Nanobody substitutions at a helical site on Wag31

A leucine on the face of an acid-rich helix lies at the centre of this site on Wag31, a cell wall synthesis protein of the Mycobacteriaceae. The binder is a nanobody of 116 residues. Nothing here is measured in a laboratory: every structure is modelled, and every effect is called by computation.

Target sequence: MGRILTAEQVSDAAFAKPPRGKFGYNEDEVDAFLDLVETALRYPTGRTLTPEDVRNAAFSDPPRGERGYNRDEVDAFLNLLEEEIRRRVTGIPRNTQPARPWNR

Starting nanobody: QVQLQESGGGLVQAGGSLRLSCVASGRGVRVLALVWFRQAPGKERKFVAAIFRTITDYAESVKGRFTISRDNAKNTVHLQMNSLKPEDTAVYYCHSSDRKLRRDYWGKGTQVTVSS

Predicted structure:
Amino acid sequence: MGRILTAEQVSDAAFAKPPRGKFGYNEDEVDAFLDLVETALRYPTGRTLTPEDVRNAAFSDPPRGERGYNRDEVDAFLNLLEEEIRRRVTGIPRNTQPARPWNR
Amino acid sequence: QVQLQESGGGLVQAGGSLRLSCVASGRGVRVLALVWFRQAPGKERKFVAAIFRTITDYAESVKGRFTISRDNAKNTVHLQMNSLKPEDTAVYYCHSSDRKLRRDYWGKGTQVTVSS
């Protein structure tokens, strides 16, 4: 949990399917939320997004015929994101590389 | 594929208001999160505001003056800009991305000019 999380790591995050017989989180909703967080990491100056926004993020079940993203993996990743947003809001110094530019 | 179209820009006096809209379209596409950026001539693109469901995020420079909102029925996101200042003058772009395809979608932009 002491690792610094970058916008590139959010962009590259991938999640397994849920265990057989279970449904995960709605993929489009998770992807859209991660896009919002990635933007906050790339353009960090003076943001109003809070760690509580990340902690309280909620996602629907997947649509009929889709299994979604593994909930445990998404939840673990969200915990890392919440911690990272908290560090940036509190101004705790880090030994980190600069965030990469937004476009690809 | 996603197409984004901004509207609502124009010329306004300082202290005035404008309401920008971004309409998303495309086959089977729902844009769940959207970001507004702005760019003044010769400057780098700057973040303005973002929305996902009820979660919003604003640049400090616009906090309290701008409000981002979403009309899900019309697949449209709005940016209400109040108490406009000359430094808000820029082309405003809406942006969406697709993590799975690693694609960024930008609108053509809408000009906002705030005169003193």
């Amino acid at each position: 949990m002491g690792r610094i999380l970058t916008a590139e790591q959010v962009s590259d995050a991938a999640f397994a399917k849920p265990p057989r017989g279970k449904f995960g989180y709605n993929e489009d909703e998770v992807d859209a939320f991660l896009d919002l967080v990635e933007t906050a990491l790339r353009y960090p100056t003076g943001r109003t997004l809070t760690p509580e926004d990340v902690r309280n993020a909620a996602f629907s079940d997947p649509p009929r015929g889709e299994r979604g993203y593994n909930r445990d993996e998404v939840d673990a990743f969200l915990n890392l994101l919440e911690e990272e947003i908290r560090r940036r809001v509190t101004g705790i110094p880090r030994n980190t590389q600069p965030a990469r530019p937004w476009n690809r | 594929q996603v197409q984004l179209q901004e509207s609502g820009g124009g010329l306004v006096q300082a202290g005035g208001s404008l309401r920008l809209s971004c309409v998303a379209s495309g086959r089977g596409v729902r844009v769940l999160a959207l970001v507004w950026f702005r760019q003044a001539p010769g400057k780098e693109r700057k973040f303005v505001a973002a929305i996902f469901r009820t979660i919003t995020d604003y640049a400090e420079s616009v906090k309290g003056r701008f409000t981002i909102s979403r009309d899900n029925a019309k697949n449209t996101v709005h940016l209400q800009m109040n108490s406009l200042k000359p430094e808000d003058t820029a082309v405003y772009y809406c942006h969406s991305s697709d993590r799975k395809l690693r694609r960024d979608y930008w609108g053509k932009g809408t000009q906002v000019t705030v005169s003193s």

Numbering is sequential along each chain and follows no antibody scheme. Substitutions and numbered positions refer to the binder, while residue names such as L36, the central leucine, refer to the target unless marked otherwise.

In the starting model, CDR1 and CDR2 lie against the helix that carries E29, A32, F33, L36 and T39. CDR2 and the framework also meet the following loop, from Y43 to L49, and basic CDR3 side chains reach D12, E27 and D31. Each mutant is made from and compared with the incumbent, the leading design at that point.

The first mutant combines I to T at position 51 with D to W at position 57, both in CDR2, and is predicted to be very damaging. Binder I51 only grazes L36, but binder D57 forms a salt bridge with R47 and hydrogen bonds to T48 and L49. Tryptophan cannot reproduce that network, which may explain the result, although the mutant cannot be placed reliably enough to check.

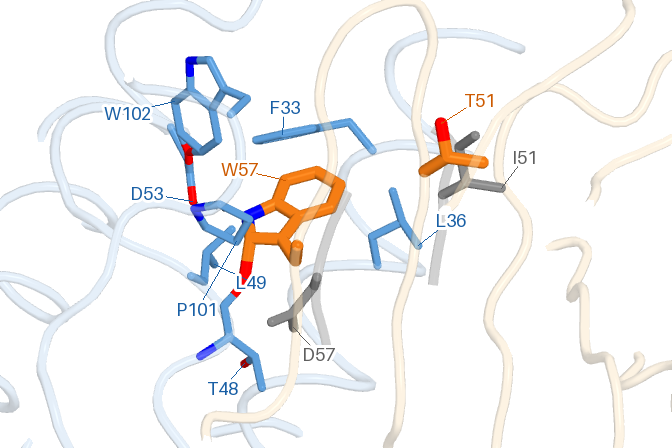
D to W at position 57 and I to T at position 51 near target L36, T48 and L49, with old side chains gray, new ones orange and target residues blue. In every panel, a dashed line is a polar contact in that particular model; the description keeps to bonds found in a majority of the models.

Changing V to I at position 31 (CDR1) and D to E at position 104 (CDR3) is predicted to be harmless, with no clear gain. Both substitutions are conservative, and neither position holds a stable contact before or after. Binder I55 loses touch with L36 at no evident cost. The starting design remains the incumbent.

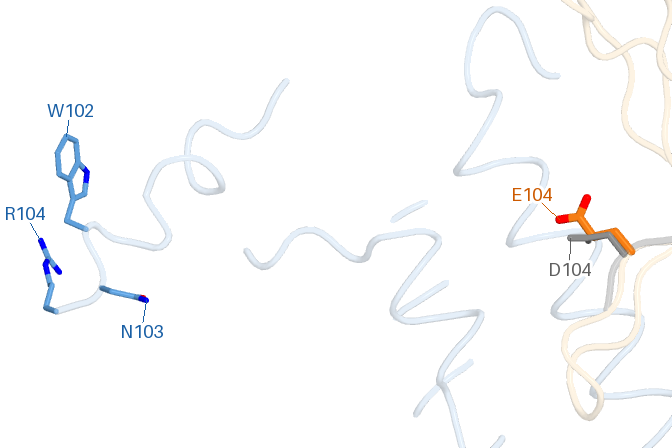
D to E at position 104, with target W102, N103 and R104.

With D to L at position 57, Y to F at position 58 and R to G at position 99, predicted binding is weaker. The mutant has no dependable binding geometry. It gives up both the aspartate's loop bonds and the CDR3 arginine, which pairs with D31 and lies along L34 and D35. Either loss could matter, whereas position 58 bonds to T48 through backbone atoms that phenylalanine retains.

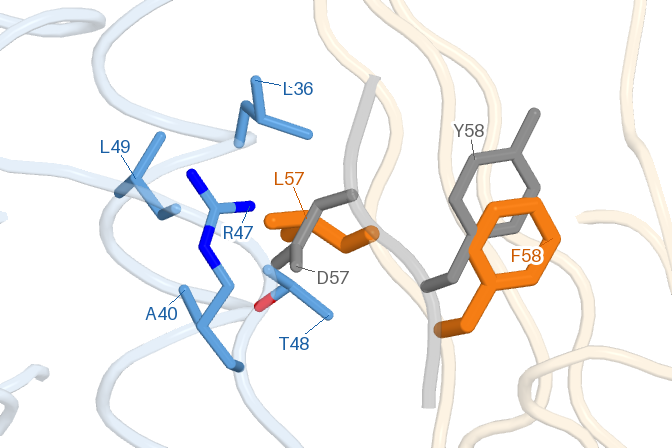
D to L at position 57 and Y to F at position 58, with target L36, A40, R47, T48 and L49.

The pairing of V to F at position 35 (CDR1) with F to Y at position 52 (CDR2) is predicted to be highly advantageous. Valine reaches only T39, while the larger ring spans D35, L36 and T39. The tyrosine stays against A32 and F33 and adds a hydrogen bond to the E29 backbone. Fuller coverage of the helix and the new polar anchor may both contribute, and this mutant becomes the incumbent.

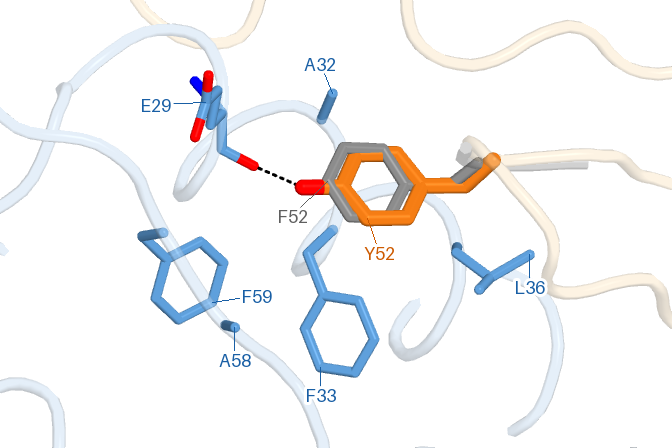
F to Y at position 52, with target E29, A32, F33 and L36.

For D to Y at position 57 with A to S at position 59, predicted binding is much weaker. Binder A59 merely brushes G46, so suspicion falls on position 57, where an aromatic ring may be too bulky to replace the aspartate. The model is too uncertain to confirm this, and the mutant is dropped.

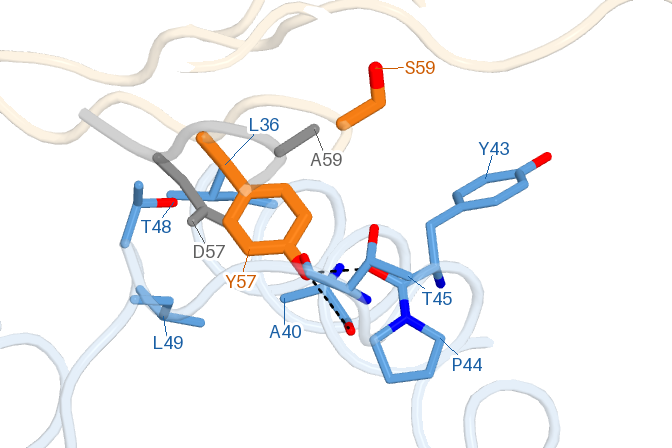
D to Y at position 57 and A to S at position 59, with target L36, Y43, T45, T48 and L49.

In CDR3, R to Q at position 99 with R to K at position 102 is predicted to be harmful. Glutamine hydrogen bonds to D35 and E38, but lacks the arginine's salt bridge with D31 and its bonds to the V10 and A13 backbone. Lysine exchanges a salt bridge with D12 for a bond to the S11 backbone. Neutral hydrogen bonds appear to be poor substitutes for charge pairs on this acidic surface.

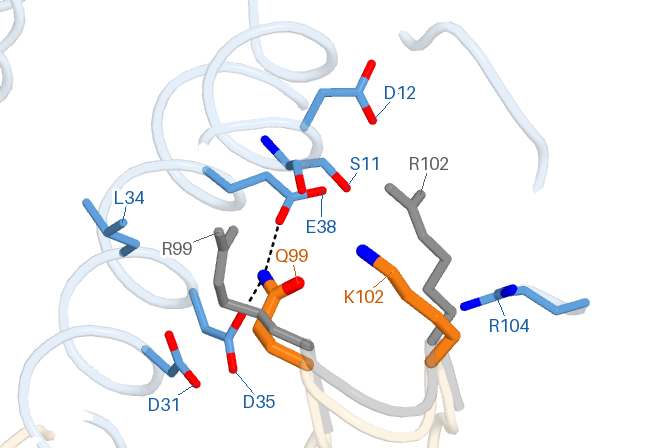
R to Q at position 99 and R to K at position 102, with target S11, D12, D31, D35 and E38.

The combination of I to R at position 55 and R to Y at position 99 is predicted to be severely damaging. No trustworthy complex emerges. A charge replaces the isoleucine that rests against hydrophobic F33 and L36, and the charge facing D31 disappears, so either substitution could be responsible.

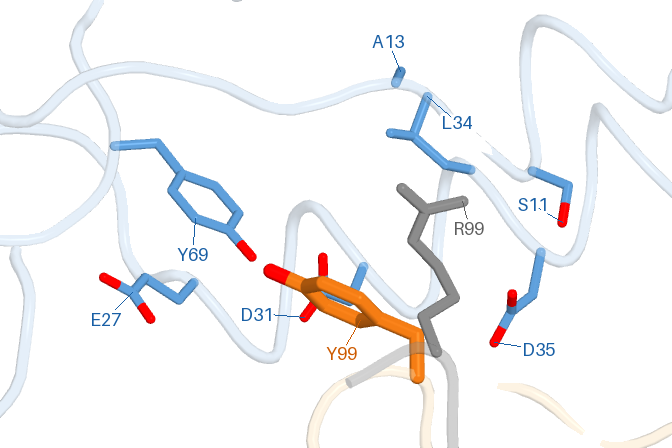
R to Y at position 99, with the mutant laid onto the earlier design's pose, near target D31, L34 and D35.

When Y to L at position 52 accompanies D to A at position 57, predicted binding is far weaker. Leucine covers A32, F33 and L36 but cannot bond to E29. Alanine touches only T48, and binder Y58 also loses its backbone bonds to that residue. The loop is probably released with too little new packing in return.

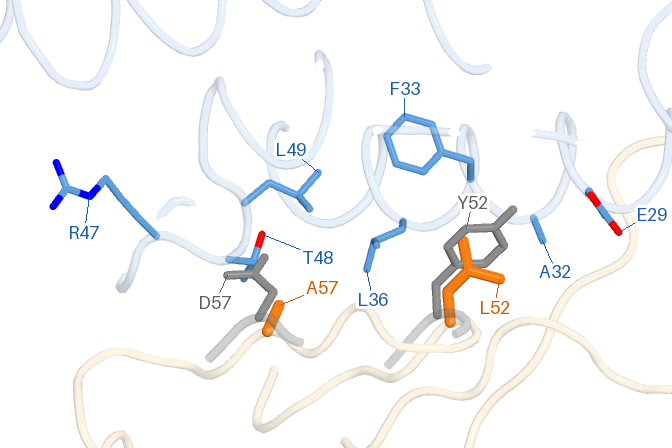
Y to L at position 52 and D to A at position 57, with target E29, F33, L36, R47 and T48.

Making F to V at position 35 along with S to I at position 97 is predicted to be very harmful. The ring across the helix goes, as does the CDR3 hydroxyl bonded to D35, and the binder's placement becomes uncertain. The starting design is modelled in place with this same valine, so the isoleucine may share the blame.

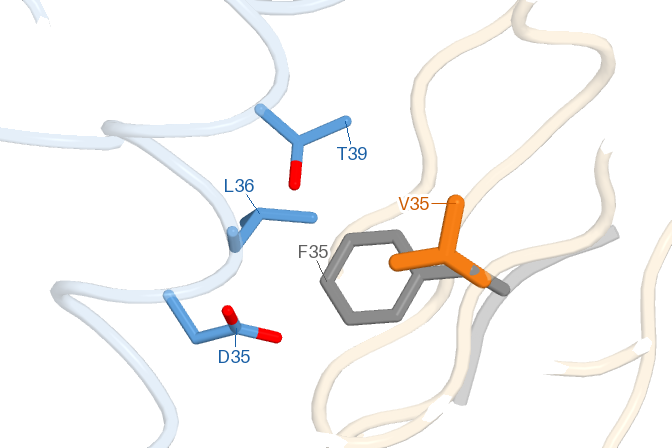
F to V at position 35, with target D35, L36 and T39.

With Y to L at position 52 and D to G at position 57, predicted binding is again much weaker. No reliable arrangement is found. As with alanine, the aspartate's bonds are surrendered with nothing to replace them, but the accompanying loss of the tyrosine prevents a separate verdict.

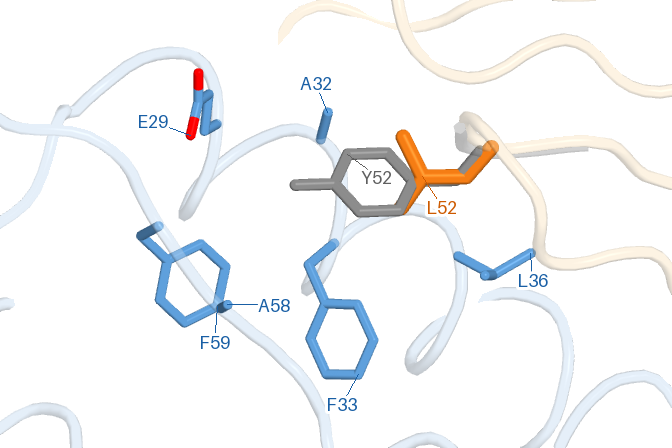
Y to L at position 52, with target E29, A32, F33 and L36.

Together, A to V at position 33 (CDR1) and D to I at position 57 are predicted to be helpful. Valine extends the contact with A32 to L36. Isoleucine forfeits the aspartate's polar network, and the bonds from binder Y58 to T48 go too, but it nestles among L36, T39, A40, T48 and L49. Binder R99 also gains salt bridges with D35 and E38. The aspartate is therefore replaceable, apparently by a side chain that fits the nonpolar space between helix and loop. The earlier leucine came with the loss of binder R99, so it is not a fair comparison. Both substitutions pass into the incumbent.

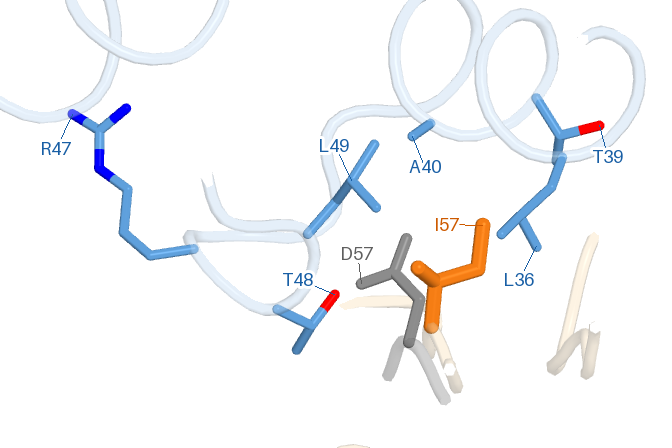
D to I at position 57, with target L36, T39, A40, T48 and L49.

Introducing T to W at position 56 and Y to G at position 58 is predicted to be advantageous. Both old residues make only marginal contact around T48. The tryptophan lies against R47 and bonds to it through its own backbone, while the glycine pairs backbone to backbone with G46 and R47. Binder E60 gains contact with P44 and T45. This closer fit to the loop seems to outweigh the loss of hydrogen bonds from binder Y52 to E29 and binder S97 to D35, and the mutant takes over as incumbent.

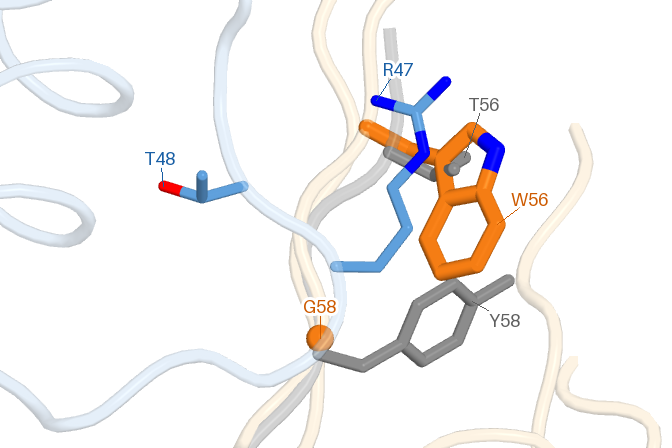
Y to G at position 58 and T to W at position 56, with target R47 and T48.

For V to T at position 33, F to Y at position 35 and I to L at position 55, predicted binding is stronger. Threonine keeps the contact with L36 and bonds to the A32 backbone. Tyrosine stays against T39 and adds bonds to it and to the D35 backbone. Leucine trades L36 for F33 and L49 while remaining beside D53. Binder Y52 regains its bond to E29, and binder V31 meets D28 as binder L32 leaves the helix. Adding hydroxyls while preserving shape plausibly helps, though no substitution is isolated. All three are carried forward.

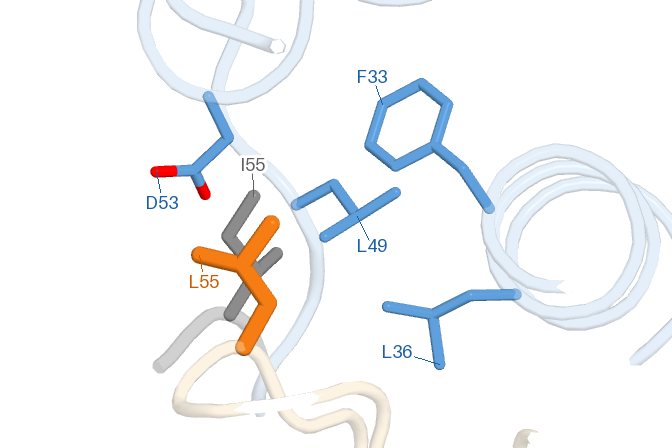
I to L at position 55, with target F33, L36, L49 and D53.

The set of Y to S at position 35, R to S at position 53 and L to A at position 55 is predicted to be harmful. Neither serine keeps a lasting contact, which removes the tyrosine's hold on D35 and T39 and the arginine's bonds to E29 and the A58 backbone. Alanine retains only D53. These side chains are probably too short to reach their partners.

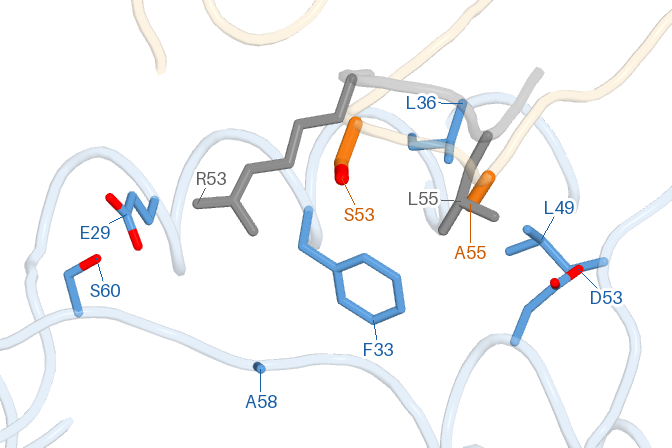
L to A at position 55 and R to S at position 53, with target E29, F33, L49, D53 and A58.

With L to D at position 55 and S to P at position 97, predicted binding is far weaker. The aspartate abandons F33 and L49 and brings a negative charge close to D53, where repulsion is likely. Binder Y52 also loses its bond to E29. Proline, like the serine, hardly meets D35, although it could distort CDR3.

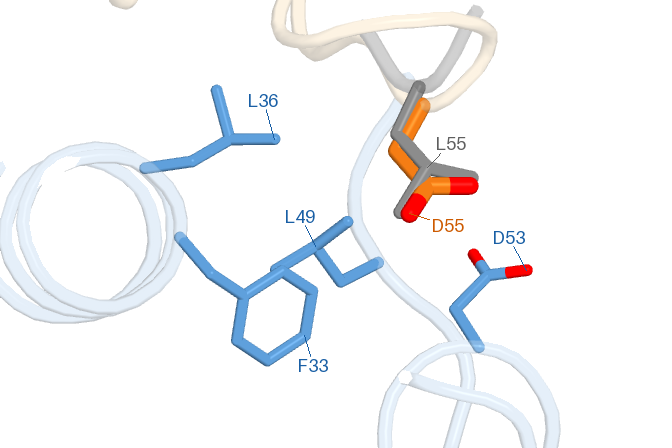
L to D at position 55, with target F33, L36, L49 and D53.

Changing Y to T at position 52 and S to Y at position 97 is predicted to be damaging. Threonine keeps L36 but loses A32, F33 and the bond to E29, which suggests that it is too small for this patch. The larger residue at position 97 still only skims D35 and offers no visible compensation.

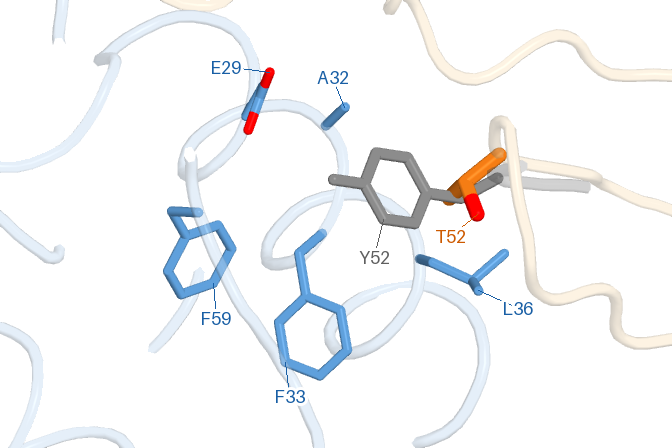
Y to T at position 52, with target E29, A32, F33 and L36.

The mutant with V to T at position 31, Y to L at position 52 and G to K at position 58 is predicted to be severely harmful. Threonine loosens the contact with D28 and E29, and leucine preserves the nonpolar contacts but not the bond to E29. Lysine keeps the backbone pairing, yet places a positive side chain against R47, and binder E60 slips from P44 and T45. Several modest losses may add up, but the contacts do not fully explain so large a drop.

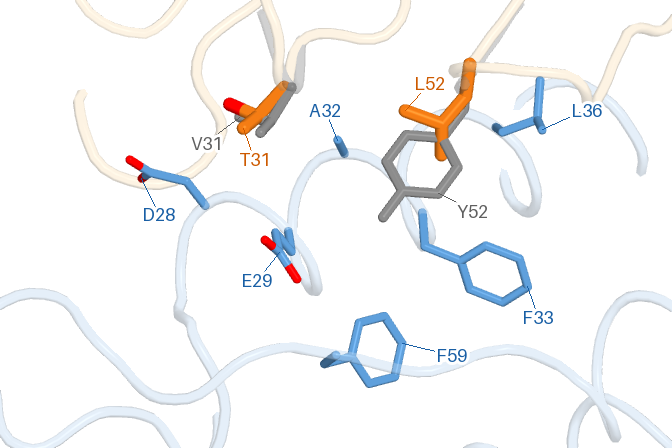
Y to L at position 52 and V to T at position 31, with target D28, E29, A32, F33 and L36.

For Y to F at position 35 with I to F at position 51, predicted binding is weaker. The ring at position 35 remains against T39 but no longer hydrogen bonds to it or to D35, while position 51 stays peripheral to L36. This points to the hydroxyl as useful, although a larger residue at position 51 could also strain the nanobody.

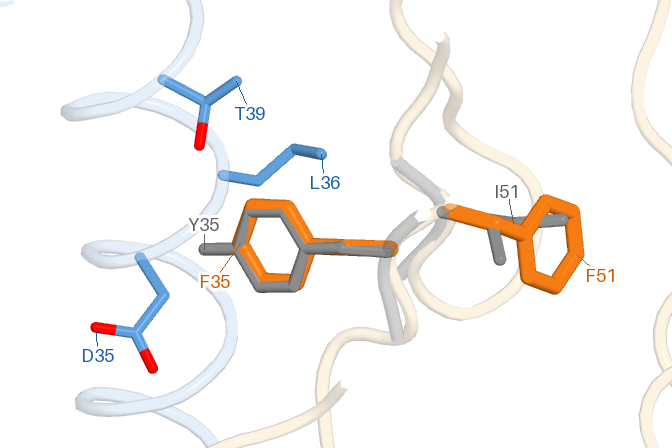
Y to F at position 35 and I to F at position 51, with target D35, L36 and T39.

The best design overall is the incumbent carrying binder residues T33, Y35, Y52, L55, W56, I57 and G58. Its interface is modelled with confidence, and its predicted binding is much stronger than that of the starting nanobody.

Final nanobody: QVQLQESGGGLVQAGGSLRLSCVASGRGVRVLTLYWFRQAPGKERKFVAAIYRTLWIGAESVKGRFTISRDNAKNTVHLQMNSLKPEDTAVYYCHSSDRKLRRDYWGKGTQVTVSS

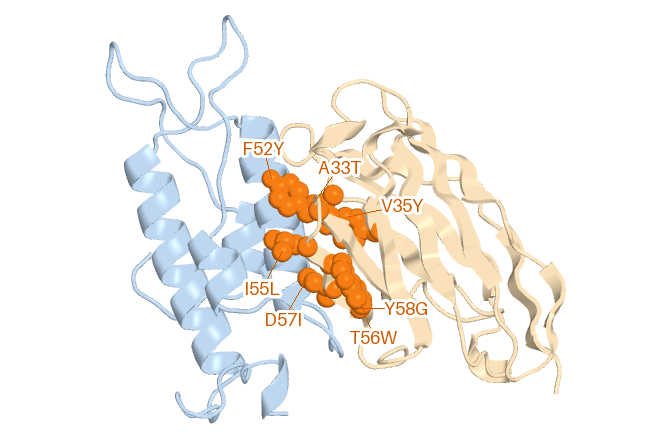
The whole final complex, with the target pale blue, the binder pale orange and the side chains that differ from the start shown as orange spheres.

Because the substitutions come in groups, preferences at single positions remain inferences. Along the central helix, the predictions favor side chains that combine packing with a hydroxyl: threonine at position 33 against A32 and L36, tyrosine at position 35 against D35 and T39, and tyrosine at position 52 across A32, F33 and L36 with a bond to E29. Between helix and loop they favor aliphatic residues, with leucine at position 55 beside F33 and L49 and isoleucine at position 57 beside L36, T39 and A40. Along the loop they favor tryptophan at position 56 against R47 and backbone pairing from glycine at position 58, with framework F37 and F47 of the binder covering Y43.

At the acidic margins, the predictions favor keeping binder R53 opposite E29, binder R99 among D31, D35 and E38, and binder K100 beside E27, D28 and D31. They argue against charge at position 55, aromatic or very small residues at position 57, smaller replacements for either tyrosine, and loss of the positive charge at position 99.